A nanobody against a bacterial CpXC domain-containing protein

The starting design is a 126-residue nanobody that lays its CDR3 alongside a strand of its target, a bacterial CpXC domain-containing protein. All structures and binding changes here are computed predictions, not experimental observations.

Target: MTTPIEQITVECSGCGHRYEDYHRRSMNLALDDFDDDYLEQMSTTTCPECGVKRSIGSLVVREIDNTWVFEV

Starting nanobody: EVQLVESGGGVVQPGGSLRLSCAASGFTDNNLMMYWYRQAAGIERELIASISYSGNARYVDSVKGRFTISRDNSENTMYLQMNSLRAEDTGLYYCARPRPEGYIILSRNPDLYYYWGQGTLVTVSS

Folding the sequences together gives this model.
């Protein structure tokens, strides 16, 4: 199941800069056509001031050999 | 093994001053933001001040001009100088620092992104 896109307000723990970003908690690749760049964008955040990239994490669901596979 | 220990709380009259300390130990990533929160009885914790490793400070409006946050990076210690104290400043004061994940999502429950100390009590009464 793909969850809705959420706008989040993030504070960088390194430099304290506050910024807006987007996150999806879950993305289902068997049902939705997301590419790898989109998966990364929706599961990470990058501080625009210091450039540090952090994984927020998303549950990724794929179908492999007629079986649902869950990845974090 | 990680630990945040607050100290310096006490009972003061309105207009008085206190200096709080927070000693951090056991952390491997000492270049992060540090925070002071406070909690009055029956109210959720409220952020009051933050300071970056380089010393850039941020305050909420209710304490600006009265409170000064500072840090000593060589001692991994943070301070809060509280002047012109008011009855509404009464509460339990907590030191906080971010978990290693390196971010805080402010539009979600921020309490999930911190390590917390035990708190030091400040009572302002006439």
């Amino acid at each position: 199941m793909t969850t809705p896109i959420e706008q989040i307000t993030v504070e960088c723990s390194g430099c304290g800069h506050r910024y807006e970003d987007y996150h999806r908690r879950s993305m289902n690749l068997a049902l939705d056509d997301f590419d790898d760049d989109y998966l990364e964008q929706m599961s990470t955040t990058t501080c625009p001031e210091c450039g540090v990239k952090r994984s927020i994490g998303s549950l990724v669901v794929r179908e492999i050999d007629n079986t649902w596979v869950f990845e974090v | 093994e990680v630990q945040l220990v607050e100290s310096g709380g006490g009972v003061v009259q309105p207009g008085g001053s206190l200096r709080l300390s927070c000693a951090a130990s056991g952390f491997t990533d000492n270049n992060l933001m540090m925070y002071w929160y406070r909690q009055a009885a029956g109210i959720e914790r409220e952020l009051i001040a933050s300071i970056s490793y380089s010393g850039n400070a941020r305050y909420v409006d209710s304490v600006k001009g009265r409170f000064t946050i500072s840090r000593d990076n060589s001692e991994n210690t943070m301070y809060l100088q509280m002047n012109s104290l008011r009855a509404e400043d009464t509460g339990l004061y907590y030191c906080a620092r971010p978990r290693p994940e390196g971010y805080i999502i402010l539009s979600r429950n921020p309490d999930l992104y911190y390590y917390w100390g035990q708190g030091t009590l400040v009572t302002v009464s006439s």

Numbering is sequential along each chain, with no antibody scheme applied. The backbones of binder Gly102, Ile104 and Leu106 pair with target Ser13, Glu11 and Thr9, respectively. CDR1 also meets target Ser13, while binder Arg58 and Arg108 form salt bridges with target Glu11 and Glu6. Each variant is built on the best design so far, the incumbent.

The binder with p.Tyr103Phe is a stronger predicted hit than the start and becomes the incumbent. This CDR3 residue keeps its backbone hydrogen bond to target Ser13, and its packing spreads from target Arg54 and Ile56 to include Val10 and Ser55. Losing the hydroxyl probably lets the ring settle into a partly apolar patch.

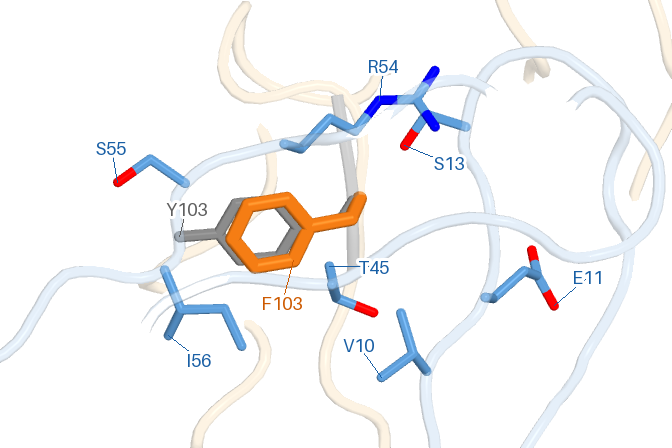
The p.Tyr103Phe site, with the old side chain gray, the new one orange, and target residues including Val10, Arg54 and Ile56 blue. Dashes in these pictures mark polar contacts in a single prediction; only those that persist from model to model count as bonds in the text.

Given p.Met33Asn and p.Leu106Asp, the variant is expected to fall far short of the incumbent. Binder Met33 in CDR1 lies against target Ser13 and Gly16, and Leu106 against target Thr9 and Arg18. The variant cannot be placed reliably, so lost hydrophobic packing is only a plausible cause.

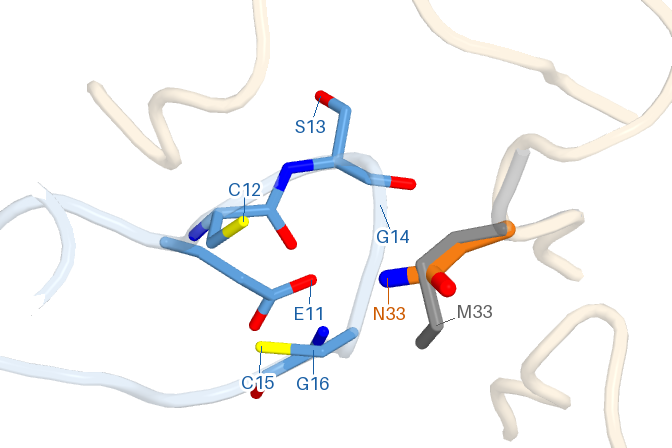
The p.Met33Asn site near target Ser13 and Gly16, overlaid on the earlier pose.

Once p.Gly102His and p.Ile104Lys are introduced, the binder is predicted to bind far more loosely. Both CDR3 positions normally pair with the target backbone, at Ser13 and Glu11. No dependable pose emerges, but added bulk or charge could disturb that pairing.

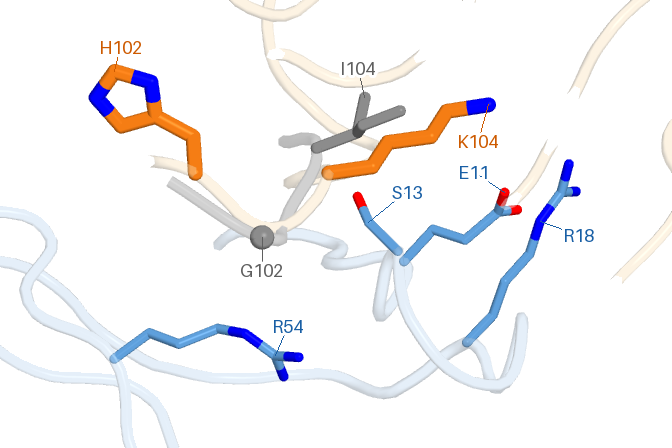
Mutations p.Gly102His and p.Ile104Lys near target Glu11 and Ser13, overlaid on the earlier pose.

The binder with p.Ser107Met is a much weaker predicted hit. Serine only grazes target Ile8 and Thr9, whereas methionine rests against both. More contact does not explain the loss; perhaps a long apolar side chain fits poorly beside the paired strands.

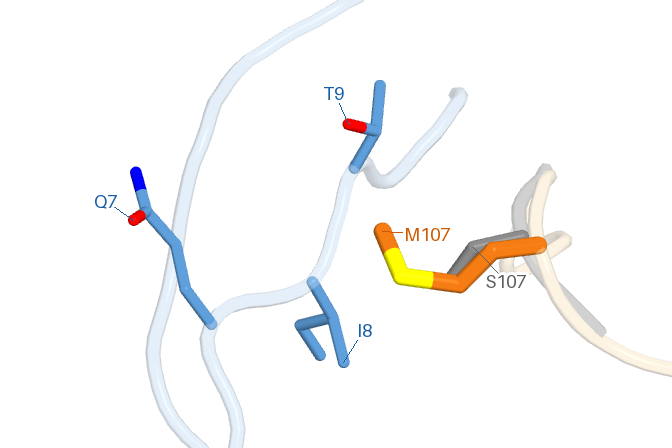
The p.Ser107Met site beside target Gln7, Ile8 and Thr9.

Given p.Glu101Tyr and p.Ser107Asn, the variant is expected to surpass the incumbent, and both mutations are carried forward. Binder residue 101 only brushes target Arg54, before and after. Asn107, however, lies against target Ile8 and Thr9 and hydrogen-bonds to the target backbone at Gln7 and Thr9. A short amide plausibly suits this strand better than methionine, though neither mutation can be credited alone.

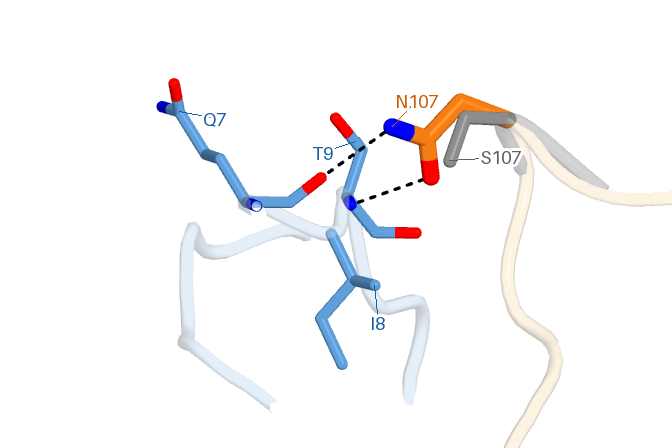
The p.Ser107Asn site beside target Gln7, Ile8 and Thr9.

With p.Met33Thr and p.Leu106Tyr in place, modelled binding is far looser. The original residues combine backbone pairing with packing, around target Ser13 and Thr9 respectively. The variant's placement is uncertain, but a branched threonine or a broad ring may fit these sites poorly.

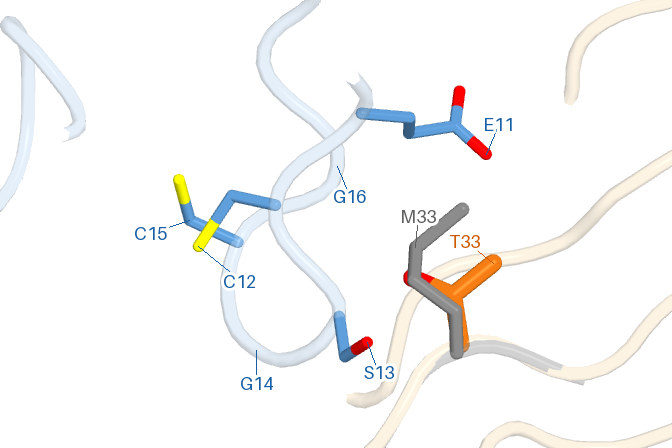
The p.Met33Thr site near target Ser13 and Gly16, overlaid on the earlier pose.

The binder with p.Leu32Asp and p.Met33Tyr is computed to be a much weaker hit. Aspartate gives up leucine's contact with target Ser13 and finds no lasting partner. Tyrosine meets target Cys15 and Gly16, hydrogen-bonding to the Cys15 backbone, but loses methionine's pairing with Ser13. CDR1 thus lets go of that serine, which probably matters.

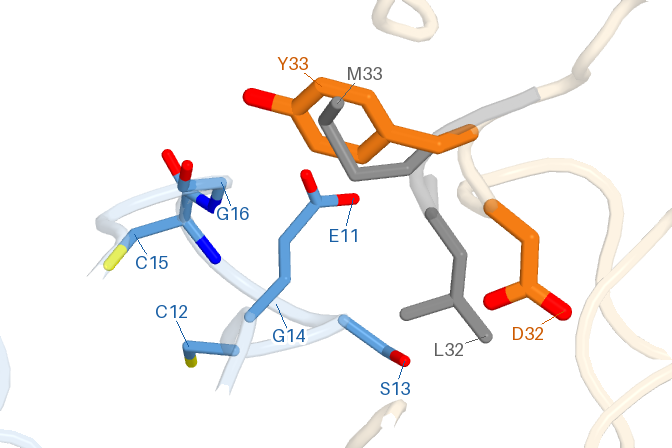
Mutations p.Leu32Asp and p.Met33Tyr near target Ser13, Cys15 and Gly16.

Given p.Tyr35Arg and p.Gly102Arg, binding is expected to fall well below the incumbent's. Binder Tyr35 hydrogen-bonds to target Glu11, and Gly102 pairs with target Ser13. Arginine might seem a natural partner for Glu11, but binder Arg58 already fills that role. Without a trustworthy pose, crowding and excess charge remain guesses.

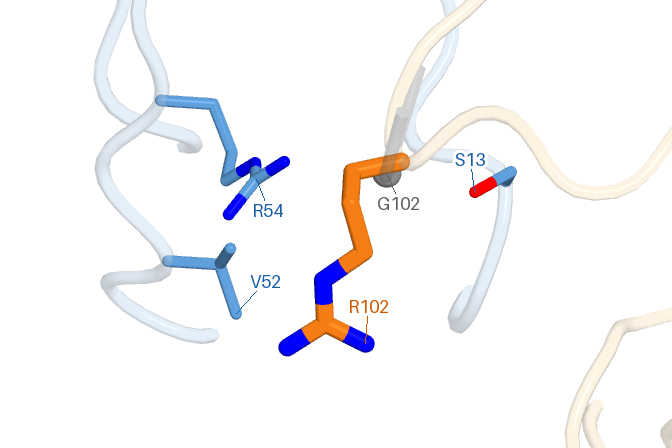
The p.Gly102Arg site with target Ser13, Val52 and Arg54.

Once p.Pro98Ser and p.Arg108Lys are made, the predicted grip is far looser. Binder Pro98 rests on target Ser13, while Arg108 engages target Glu6 and His23. The variant has no reliable placement. Serine may relax CDR3, and lysine keeps the charge but lacks arginine's spread of hydrogen-bond donors.

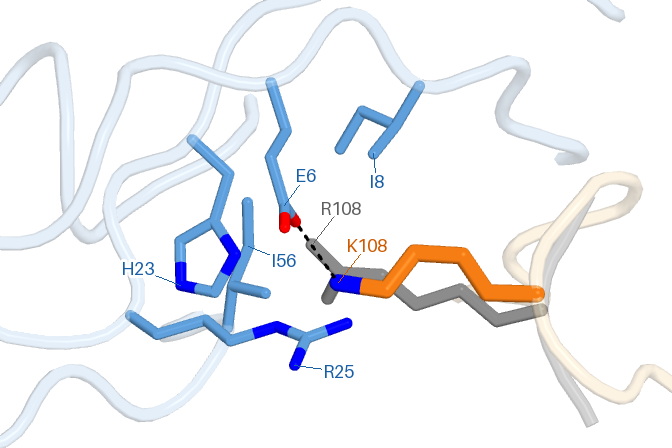
The p.Arg108Lys site with target Glu6, His23 and Arg25.

The binder with p.Ile104Leu and p.Leu106Asn is a far weaker predicted hit. Both positions pair with the target strand, and Leu106 also covers target Thr9, Glu11 and Arg18. The new contacts are unresolved, but the variant sacrifices both a strand-favoring branched residue and an apolar surface.

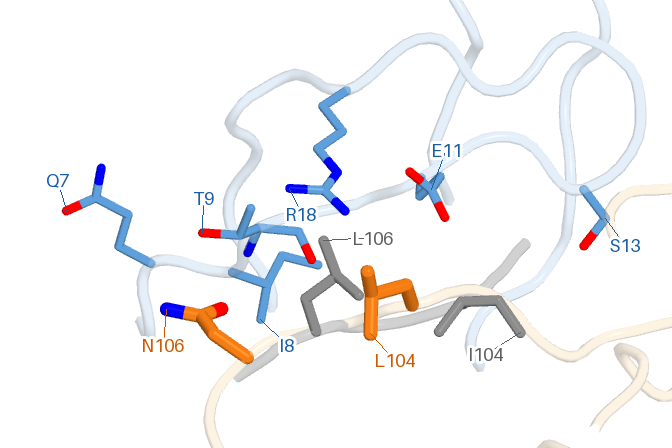
Mutations p.Ile104Leu and p.Leu106Asn near target Thr9, Glu11 and Arg18, overlaid on the earlier pose.

Given p.Asn107Asp and p.Arg108Phe, the variant is expected to trail the incumbent badly. Its pose is unsettled, so only chemistry suggests why. Aspartate cannot donate hydrogen bonds to the target backbone at Gln7 or Thr9, and phenylalanine cannot keep the salt bridge to target Glu6.

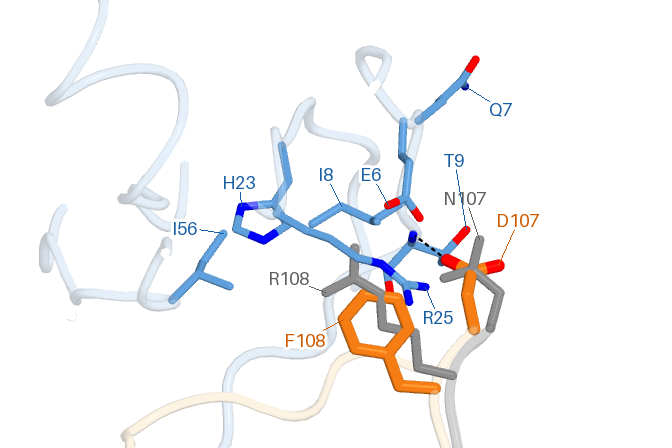
Mutations p.Asn107Asp and p.Arg108Phe with target Glu6, Gln7, Thr9 and His23.

With p.Phe103Met and p.Ile104Lys, the nanobody is modelled to bind much more loosely. The incumbent's ring sits among target Val10, Thr45, Arg54, Ser55 and Ile56, and its Ile104 pairs with target Glu11. Either mutation could weaken this central stretch, but there is no convincing pose to inspect.

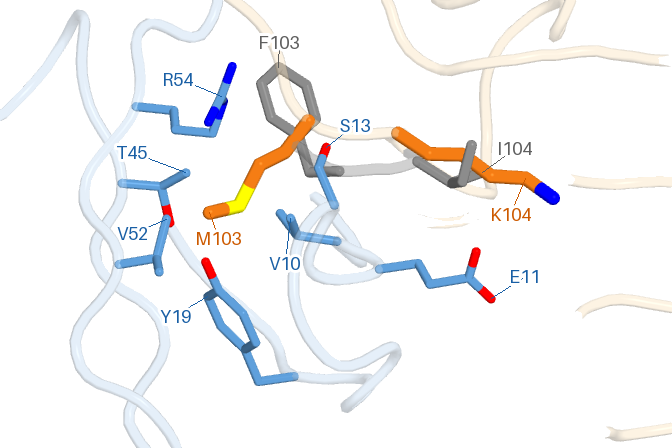
Mutations p.Phe103Met and p.Ile104Lys with target Val10, Glu11, Thr45 and Arg54.

The binder with p.Phe103Gln is a far weaker computed hit. Its placement is also doubtful, but here a single mutation is responsible. Since phenylalanine outranks both tyrosine and glutamine, the patch around target Val10 and Ile56 appears to prefer an apolar ring.

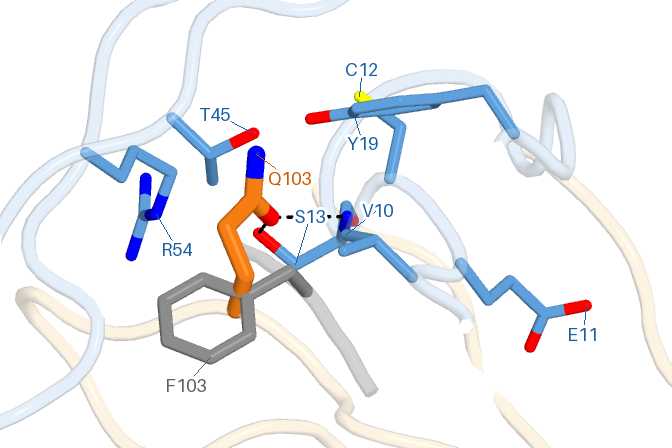
The p.Phe103Gln site with target Val10, Thr45 and Arg54.

Given p.Gly102Asp, the variant is expected to fall far short of the incumbent. Backbone pairing with target Ser13 survives, and aspartate adds contact with target Arg54, so the contacts do not account for the drop. CDR3 may need a backbone shape that comes easily only to glycine.

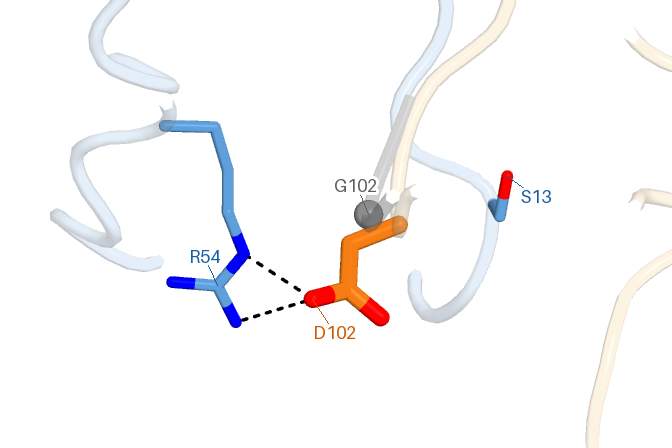
The p.Gly102Asp site with target Ser13 and Arg54.

Once p.Tyr101Pro is introduced, predicted binding is looser. Where tyrosine skims target Arg54, proline lies against it and makes a backbone hydrogen bond, and binder Gly102 gains a bond to target Ser13. These gains leave the outcome unexplained, although proline may strain the loop.

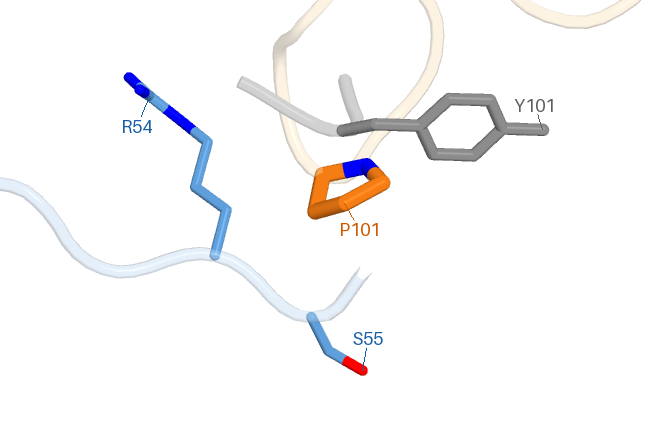
The p.Tyr101Pro site with target Arg54 and Ser55.

The binder with p.Arg58Leu and p.Tyr101Gly is a much weaker predicted hit. In CDR2, Arg58 forms a salt bridge with target Glu11 and bonds to the target Gly16 backbone, despite the like charge of target Arg18 nearby. Leucine holds no stable contact, and binder residue 101 stays peripheral. The lost polar links are a likely cause, but glycine's flexibility could contribute.

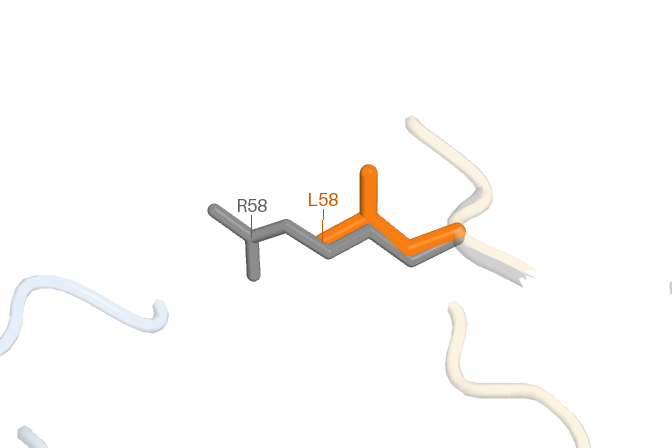
The p.Arg58Leu site, with the old binder overlaid on the new pose and no target residue close enough to draw.

Given p.Ile104Thr and p.Ile105Pro, the variant is expected to lag far behind the incumbent. The isoleucines respectively pair with target Glu11 and lean on target Ile8. No firm pose results, but proline, which lacks a backbone NH, could well distort this paired segment.

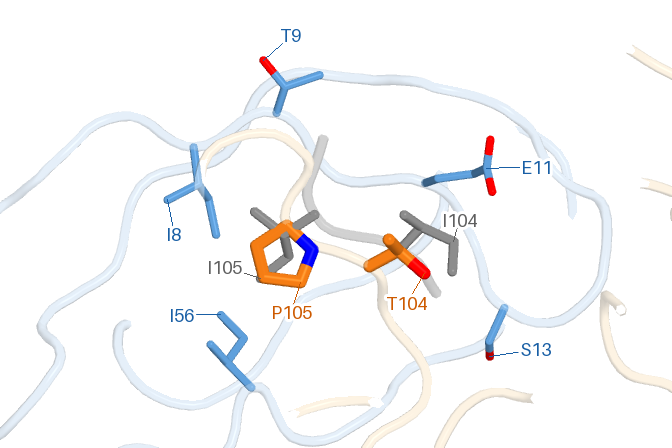
Mutations p.Ile104Thr and p.Ile105Pro with target Ile8, Thr9 and Glu11.

With p.Leu32Glu and p.Gly102Tyr, computed binding is far looser. Both original residues meet target Ser13, leucine by packing and glycine through its backbone. Charge or bulk may be unwelcome there, though the variant cannot be positioned with confidence.

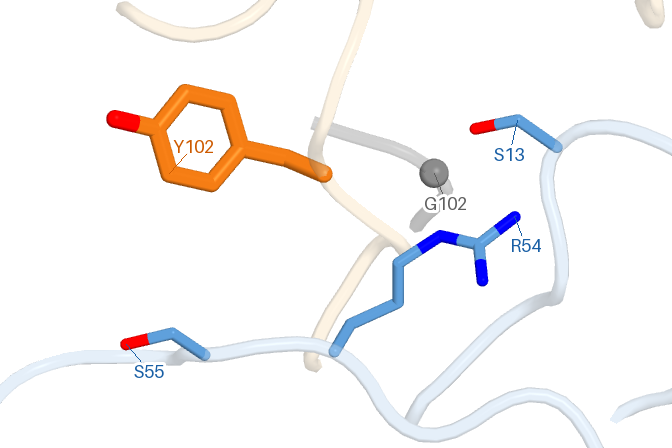
The p.Gly102Tyr site near target Ser13, Arg54 and Ser55, overlaid on the earlier pose.

The binder with p.Tyr101Lys and p.Ile105Leu is a much weaker predicted hit. Lysine could bring a like charge near target Arg54, which tyrosine hardly reaches, and leucine reshapes the side chain that meets target Ile8. The pose is uncertain, and the two effects cannot be separated.

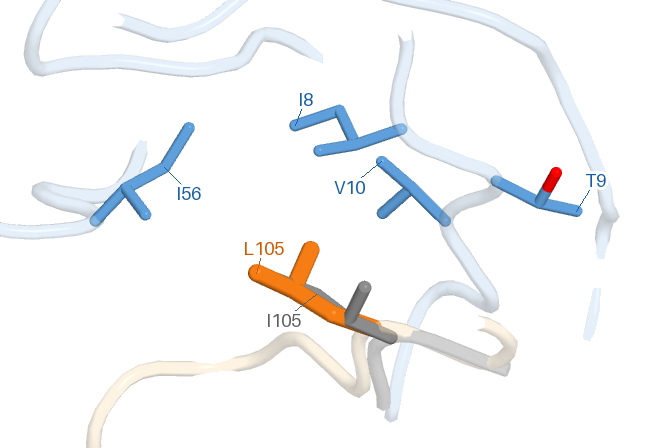
The p.Ile105Leu site with target Ile8, Val10 and Ile56.

The best design overall carries p.Glu101Tyr, p.Tyr103Phe and p.Ser107Asn. It is predicted to bind far better than the start, with moderate confidence in the modelled interface.

Final nanobody: EVQLVESGGGVVQPGGSLRLSCAASGFTDNNLMMYWYRQAAGIERELIASISYSGNARYVDSVKGRFTISRDNSENTMYLQMNSLRAEDTGLYYCARPRPYGFIILNRNPDLYYYWGQGTLVTVSS

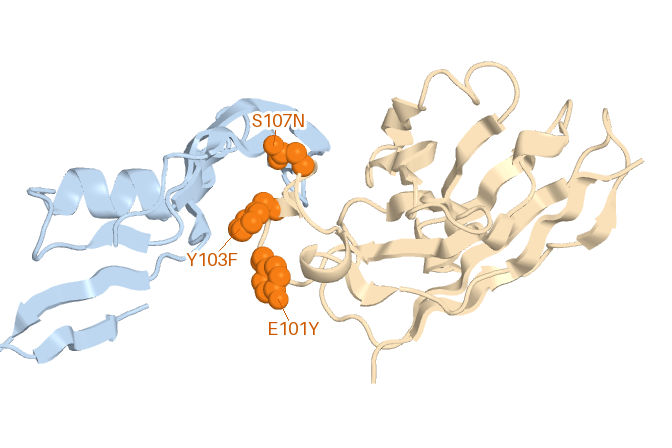
The final complex, with the target pale blue, the binder pale orange, and side chains that differ from the start as orange spheres.

The predictions favor a CDR3 that pairs with the target backbone from Thr9 to Ser13. On the binder, the clearest preferences are glycine at 102 and an apolar aromatic ring at 103. A short hydrogen-bonding amide at 107 is favored in combination with tyrosine at 101.

Evidence elsewhere comes only from paired mutations. It supports keeping the binder's hydrophobic Ile104, Ile105 and Leu106 along the strand, and its Leu32, Met33 and Pro98 around target Ser13. It also supports binder Tyr35 and Arg58 as polar partners for target Glu11, and binder Arg108 for target Glu6 and His23. The predictions argue against proline at 101, a side chain at 102, a polar group at 103 and methionine at 107, even where a mutation adds contact with the target.